Questions and answers on a two-helix minibinder for a Sporocytophaga rhodanese domain protein

What is the target? It is a rhodanese domain-containing protein from Sporocytophaga, possibly one domain of a longer chain.

Target sequence: MLISVGILSFTLNKNDNPFTEEYLIEPSELARILNSSTAKQPVIFNMGPMQPIKGSVNVGIGNSTSGMNQLQTKVSKLNKNQFIVIYCGCCAMQNCPNVKQPYDFLKNAGFENFKILNIKSSLSEDWVNKGYPMN

Where does the design begin? With a 67-residue minibinder, two helices joined by a short loop.

Starting binder sequence: NEELKILKEMLEKLYSFMDELAVELYKVYYKIKDPGEKKRFFAFMDKINPKLMKISMKIQKEIEELQ

How does it sit? Helix 1 lays E12, Y15 and M18 along target residues I61 to T65, A22 on target P49, Y26 over target M50, Q51 and P52, and Y30 by target N135. Helix 2 places F42 and D46 around target M50, L123, S124 and V128, N49 on target P49 and M50, and M53 and M57 by target P97. All structures and outcomes here are computed predictions; none has been measured in a laboratory.

1. How does N49F change affinity for the target? N49, on helix 2, rests against target P49 and M50.
Prediction: it probably raises it, and N49F becomes the current lead. F49 touches the same two residues. A likely reason is that a large nonpolar ring suits proline and methionine better than a small polar amide.

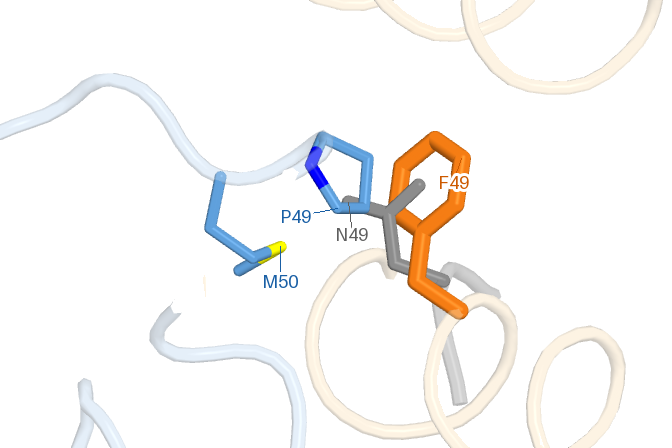
N49F in close-up, with the old side chain gray, the new one orange, and target P49 and M50 blue. The close-ups each come from a single predicted structure, whose polar contacts are dashed; the text follows the consensus of the predictions, so the two can differ.

2. Does the E12T + M18V + K39T + M57L variant enhance binding of the binder to the target? E12 hydrogen-bonds to T65 of the target, both backbone and side chain. M18 packs on target I61, M57 on target P97, and K39 only grazes target N129.
Prediction: no, it reduces binding by a wide margin, and the lead stays. The model finds no dependable placement, so there are no new contacts to read. Losing E12's charge may matter, but four replacements came together.

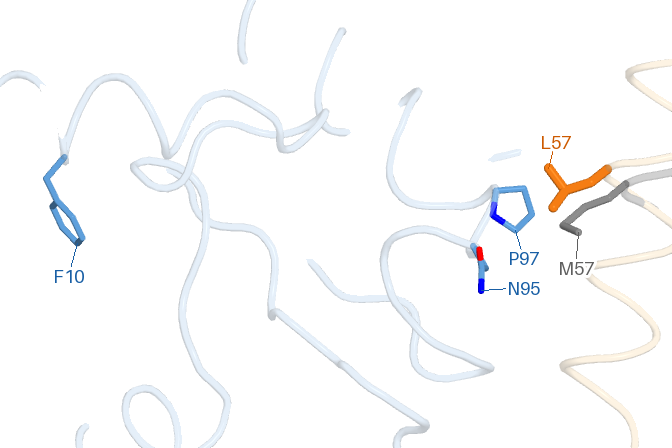
M57L in close-up, with target F10, N95 and P97.

3. How does D19L + Y26F + F49N + K51G look for binding? D19 lightly touches target G60 and I61. Y26 packs on target M50 and Q51 and hydrogen-bonds to the backbone of Q51. F49 covers target P49 and M50, and K51 has no steady contact.
Prediction: poor; binding deteriorates greatly, and the lead is kept. No reliable pose emerges. F49N undoes the earlier gain in nonpolar surface and Y26F removes a hydroxyl, but the blame cannot be divided.

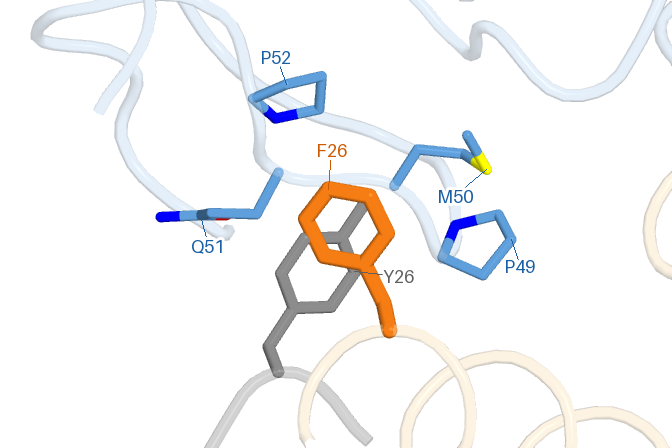
Y26F in close-up, with target P49, M50, Q51 and P52.

4. Any binding penalty from K58Q? K58, on helix 2, makes no steady contact with the target.
Prediction: yes, a penalty, and the lead stands. Q58 makes no steady contact either, while F42 loses its packing on target L123. The contacts do not show how a change at position 58 would cause that.

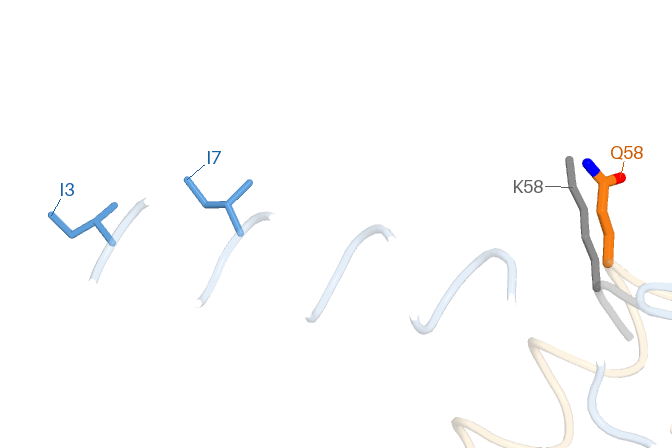
K58Q in close-up, with target I3 and I7.

5. How does G36K + D46E + P50N + M53N change affinity for the target? G36 touches nothing steadily. D46 packs on target M50 and hydrogen-bonds to S124, P50 packs on target C90, and M53 packs on target C90 and P97.
Prediction: it probably raises it, and all four replacements join the current lead. E46 hydrogen-bonds to the backbone of target L123 and S124 and to the S124 side chain. N53 keeps its packing and adds a hydrogen bond to the backbone of target N95, while N50 touches C90 and C91 only lightly. Glutamate's extra length, with the charge kept, may help, but the gain belongs to the group.

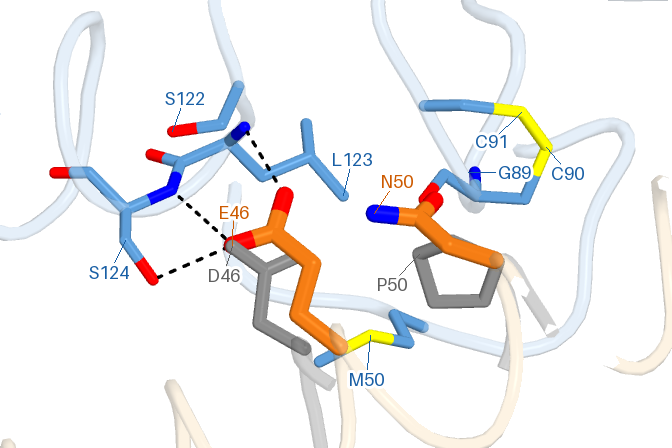
D46E and P50N in close-up, with target M50, G89, C90, C91, S122, L123 and S124.

6. Does the E46K variant enhance binding of the binder to the target? E46 holds the hydrogen bonds to target L123 and S124 just described.
Prediction: no, it reduces binding severely, and the lead is unchanged. The complex can no longer be placed with confidence. This lone replacement reverses the charge, which probably does not suit the spot where the acid was bonded.

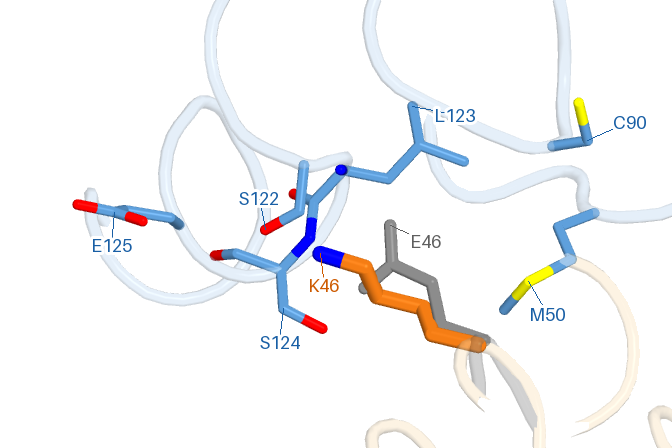
E46K laid onto the earlier design's pose, with target M50, C90, S122, L123, S124 and E125.

7. How does F42M look for binding? F42, on helix 2, packs on target M50, P52, L123 and V128.
Prediction: poor; binding deteriorates, and the lead remains. M42 keeps M50, P52 and V128 but loses L123. N53 also drops its hydrogen bond to N95, although D19 and N50 gain bonds to the backbone of target I61 and C90. Methionine is nonpolar too, but it lacks the aromatic ring, which may be what this pocket misses.

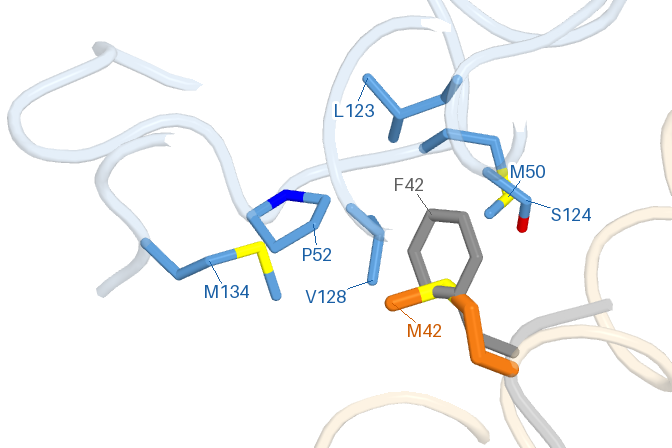
F42M in close-up, with target M50, P52, L123, S124, V128 and M134.

8. Any binding penalty from L7T + S16D + D19L + D34N? D19 packs on target I61; L7, S16 and D34 have no steady contact.
Prediction: none; it's a bonus, and all four replacements enter the current lead. L19 still packs on I61, and E12 now packs on target S64 as well, while N53 leaves C90. Nonpolar leucine plausibly suits isoleucine better than a charged aspartate does, though the other three changes may share the credit.

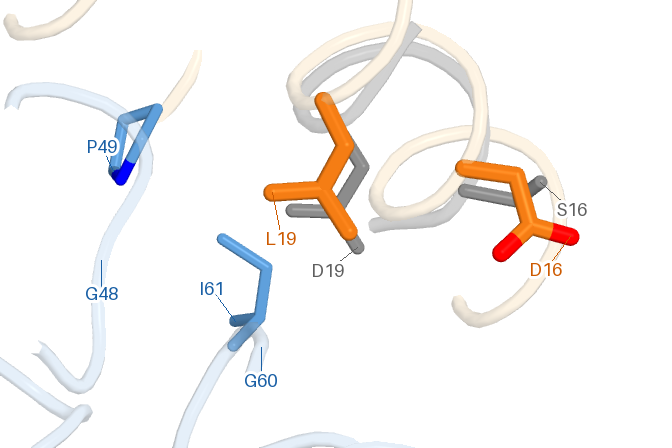
D19L and S16D in close-up, with target G48, P49, G60 and I61.

9. How does L19Y + Y26N + Y30A + K39R change affinity for the target? L19 packs on target I61. Y26 packs on target M50 and Q51 and bonds to the Q51 backbone. Y30 grazes target N135, and K39 grazes target V128 and N129.
Prediction: it probably lowers it, so the lead stays. Y19 shifts to target G60, N26 keeps only a hydrogen bond to the backbone of P49, A30 touches nothing steadily, and R39 behaves like K39. E12 loses S64, and E46 trades packing on S122 and L123 for S124. Small, polar asparagine probably cannot replace tyrosine's ring, though the candidate does not isolate it.

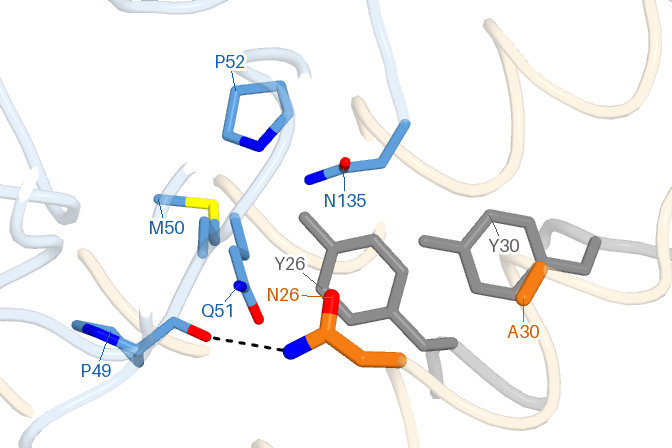
Y26N and Y30A in close-up, with target P49, M50, Q51, P52 and N135.

10. Does the E12M + Y15F + L19I + M57L variant enhance binding of the binder to the target? E12 packs on target S64 and hydrogen-bonds to T65, backbone and side chain. Y15 packs on target I61, N63 and S64 and bonds to N63. L19 meets I61, and M57 meets P97.
Prediction: no, it reduces binding heavily, and the lead holds. No trustworthy pose is left to compare. E12M and Y15F both strip polar groups from a polar stretch of the target, a possible cause among four changes.

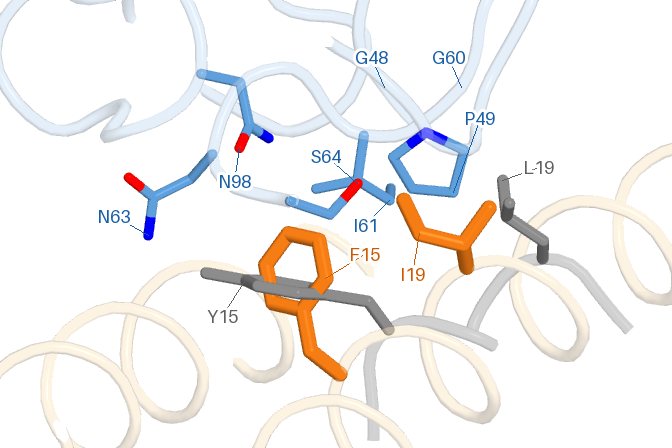
Y15F and L19I laid onto the earlier design's pose, with target G48, P49, G60, I61, N63, S64 and N98.

11. How does F42M look for binding when tried on the newer lead? F42 again packs on target M50, P52, L123 and V128.
Prediction: poor; binding deteriorates, this time by a large amount, and the lead is kept. The model settles on no clear pose. The direction matches the earlier test and again suggests that the ring matters; the contacts do not explain the larger drop.

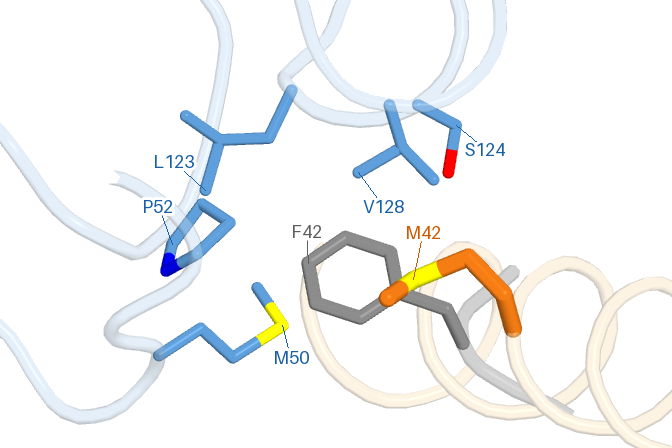
F42M laid onto the earlier design's pose, with target M50, P52, L123, S124 and V128.

12. Any binding penalty from Y26F? Y26 packs on target M50 and Q51 and hydrogen-bonds to the Q51 backbone.
Prediction: yes, a penalty, and the lead stays put. F26 keeps the packing but not the hydrogen bond, and E46 loses its packing on S122 and L123. With only a hydroxyl removed, that lost bond is the likeliest reason.

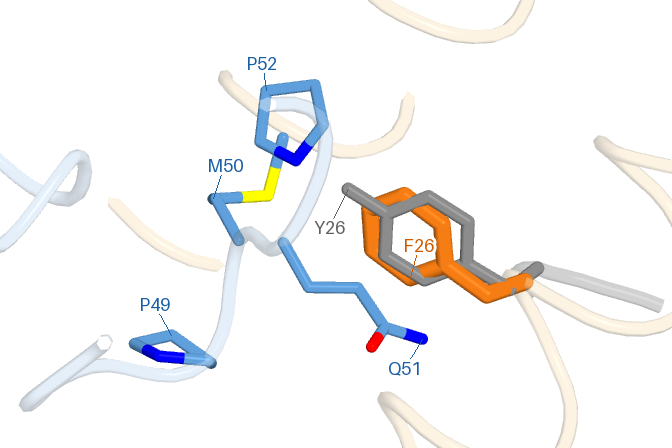
Y26F in close-up, with target P49, M50, Q51 and P52.

13. How does Y26F + K39L + E46D + K58A change affinity for the target? Y26 is as above, and K39 grazes target V128 and N129. E46 packs on target M50, S122 and L123 and hydrogen-bonds to L123 and S124. K58 has no steady contact.
Prediction: it probably lowers it a great deal, so the lead survives. The binding pose is lost. Y26F was costly alone; shortening the acid at 46 may add to the harm, but that is not isolated.

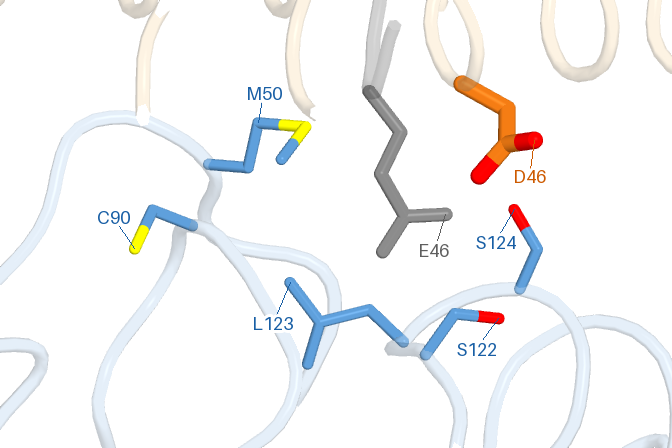
E46D laid onto the earlier design's pose, with target M50, C90, S122, L123 and S124.

14. Does the N53M variant enhance binding of the binder to the target? N53 hydrogen-bonds to the backbone of target N95 and packs on P97.
Prediction: no, binding is about the same, and the lead is retained. M53 packs on target C90 and C91 instead, and E46 loses its packing on S122 and L123. Nonpolar packing may roughly offset the lost hydrogen bond.

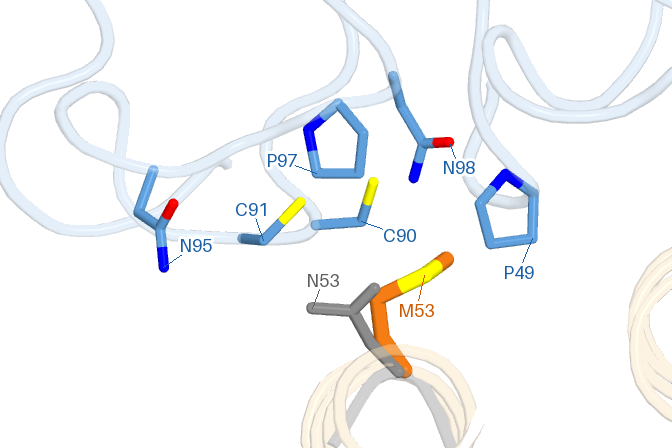
N53M in close-up, with target P49, C90, C91, N95, P97 and N98.

15. How does L19H + F42L + A43P + F49L look for binding? L19 packs on target I61, F42 on M50, P52, L123 and V128, and F49 on P49 and M50. A43 brushes target S124.
Prediction: poor; binding deteriorates sharply, and the lead remains. No pose can be trusted. Two aromatic rings vanish, and a proline within a helix tends to disrupt it; either could contribute.

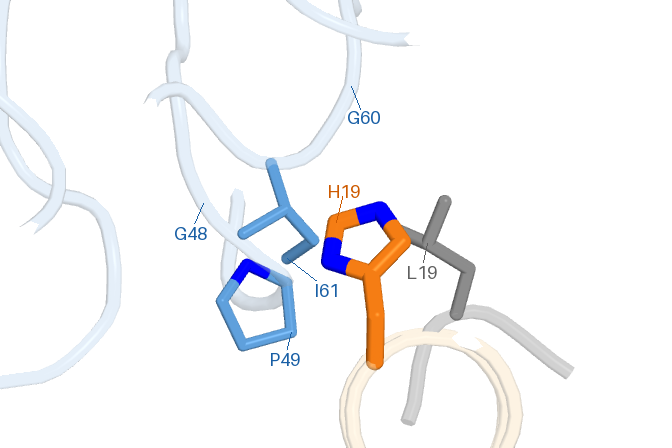
L19H laid onto the earlier design's pose, with target G48, P49, G60 and I61.

16. Any binding penalty from E12R + F42D + E46L + M57I? E12 serves target S64 and T65, F42 the M50, P52, L123 and V128 patch, E46 target M50 and S122 to S124, and M57 target P97.
Prediction: yes, a large penalty, and the lead is untouched. The modelled complex has no credible arrangement. A charge placed in a nonpolar patch and an acid lost from a polar one are both plausible causes.

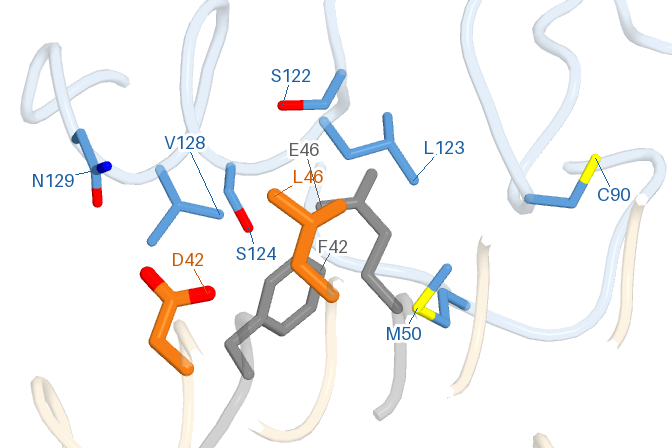
E46L and F42D laid onto the earlier design's pose, with target M50, C90, S122, L123, S124, V128 and N129.

17. How does Y15F + K39G + F49Y + Q60E change affinity for the target? Y15 packs on target I61, N63 and S64 and hydrogen-bonds to N63. K39 grazes V128 and N129, F49 packs on P49 and M50, and Q60 hydrogen-bonds to N63.
Prediction: it probably lowers it strongly, and the lead stays. F15 keeps I61 and S64 but loses N63, G39 loses its light touch, and Y49 and E60 keep their predecessors' contacts. E12 loses its contacts with S64 and T65. The missing tyrosine hydroxyl may contribute, without being singled out.

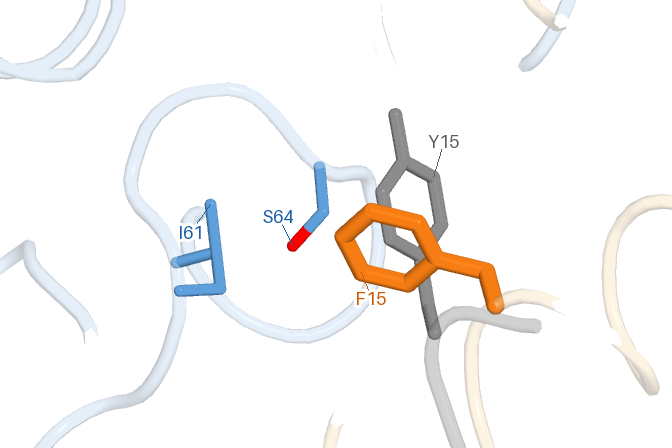
Y15F, with the old binder laid onto the new pose, beside target I61 and S64.

18. Does the F42T variant enhance binding of the binder to the target? F42 packs on target M50, P52, L123 and V128.
Prediction: no, it reduces binding drastically, and the lead is kept. The pose becomes unreliable. Threonine is small and partly polar, so it probably leaves this nonpolar patch poorly covered.

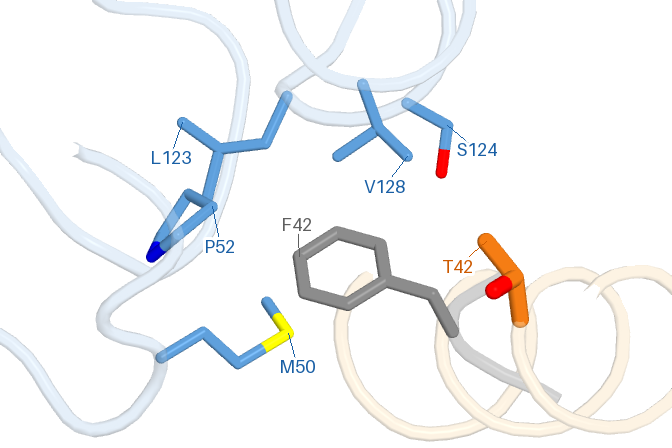
F42T laid onto the earlier design's pose, with target M50, P52, L123, S124 and V128.

19. How does Y15F + F42Y + F49Y + N53M look for binding? Y15, F42 and F49 hold the contacts given above; N53 bonds to the N95 backbone and packs on P97.
Prediction: poor; binding deteriorates markedly, and the lead is not replaced. F15 loses N63, Y42 swaps L123 for S124, Y49 keeps P49 and M50, and M53 packs on C90. Y29 and Y30 gain M134 and N135, and E46 trades S122 for S124, but E12 loses S64 and the T65 side chain. The added hydroxyl at 42 may sit poorly among nonpolar neighbors; the mixture leaves this open.

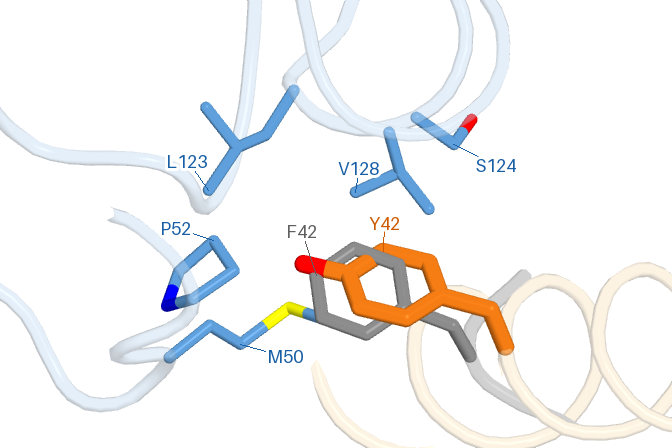
F42Y in close-up, with target M50, P52, L123, S124 and V128.

Which design finishes as the overall best? The one reached with the eighth candidate: the starting binder plus L7T, S16D, D19L, D34N, G36K, D46E, N49F, P50N and M53N. It is predicted to bind far better than the start.

Final binder sequence: NEELKITKEMLEKLYDFMLELAVELYKVYYKIKNPKEKKRFFAFMEKIFNKLNKISMKIQKEIEELQ

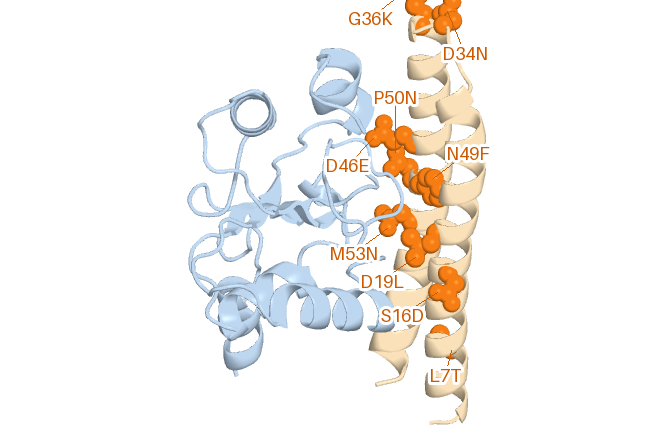
The whole final complex, target pale blue and binder pale orange, with side chains that differ from the start as orange spheres.

What does this target want from a binder? The predictions favor an aromatic, nonpolar side chain at 42, over target M50, P52, L123 and V128: methionine and threonine each lose ground alone, and leucine, aspartate and tyrosine appear only in losing groups. At 49, phenylalanine beats asparagine on target P49 and M50; tyrosine keeps those contacts but is never tested alone.

At 46, the predictions favor an acid facing target L123 and S124, and lysine is the clearest thing to avoid. Glutamate over aspartate is likely but unproven. At 26, tyrosine is favored for both its ring and its bond to the Q51 backbone.

Support is weaker elsewhere. E12 and Y15 match the polar stretch from N63 to T65, and leucine at 19 suits I61, but their replacements were always tested in groups. Position 53 tolerates asparagine or methionine. K58 deserves caution: changing it to glutamine carries a predicted cost that the contacts do not explain.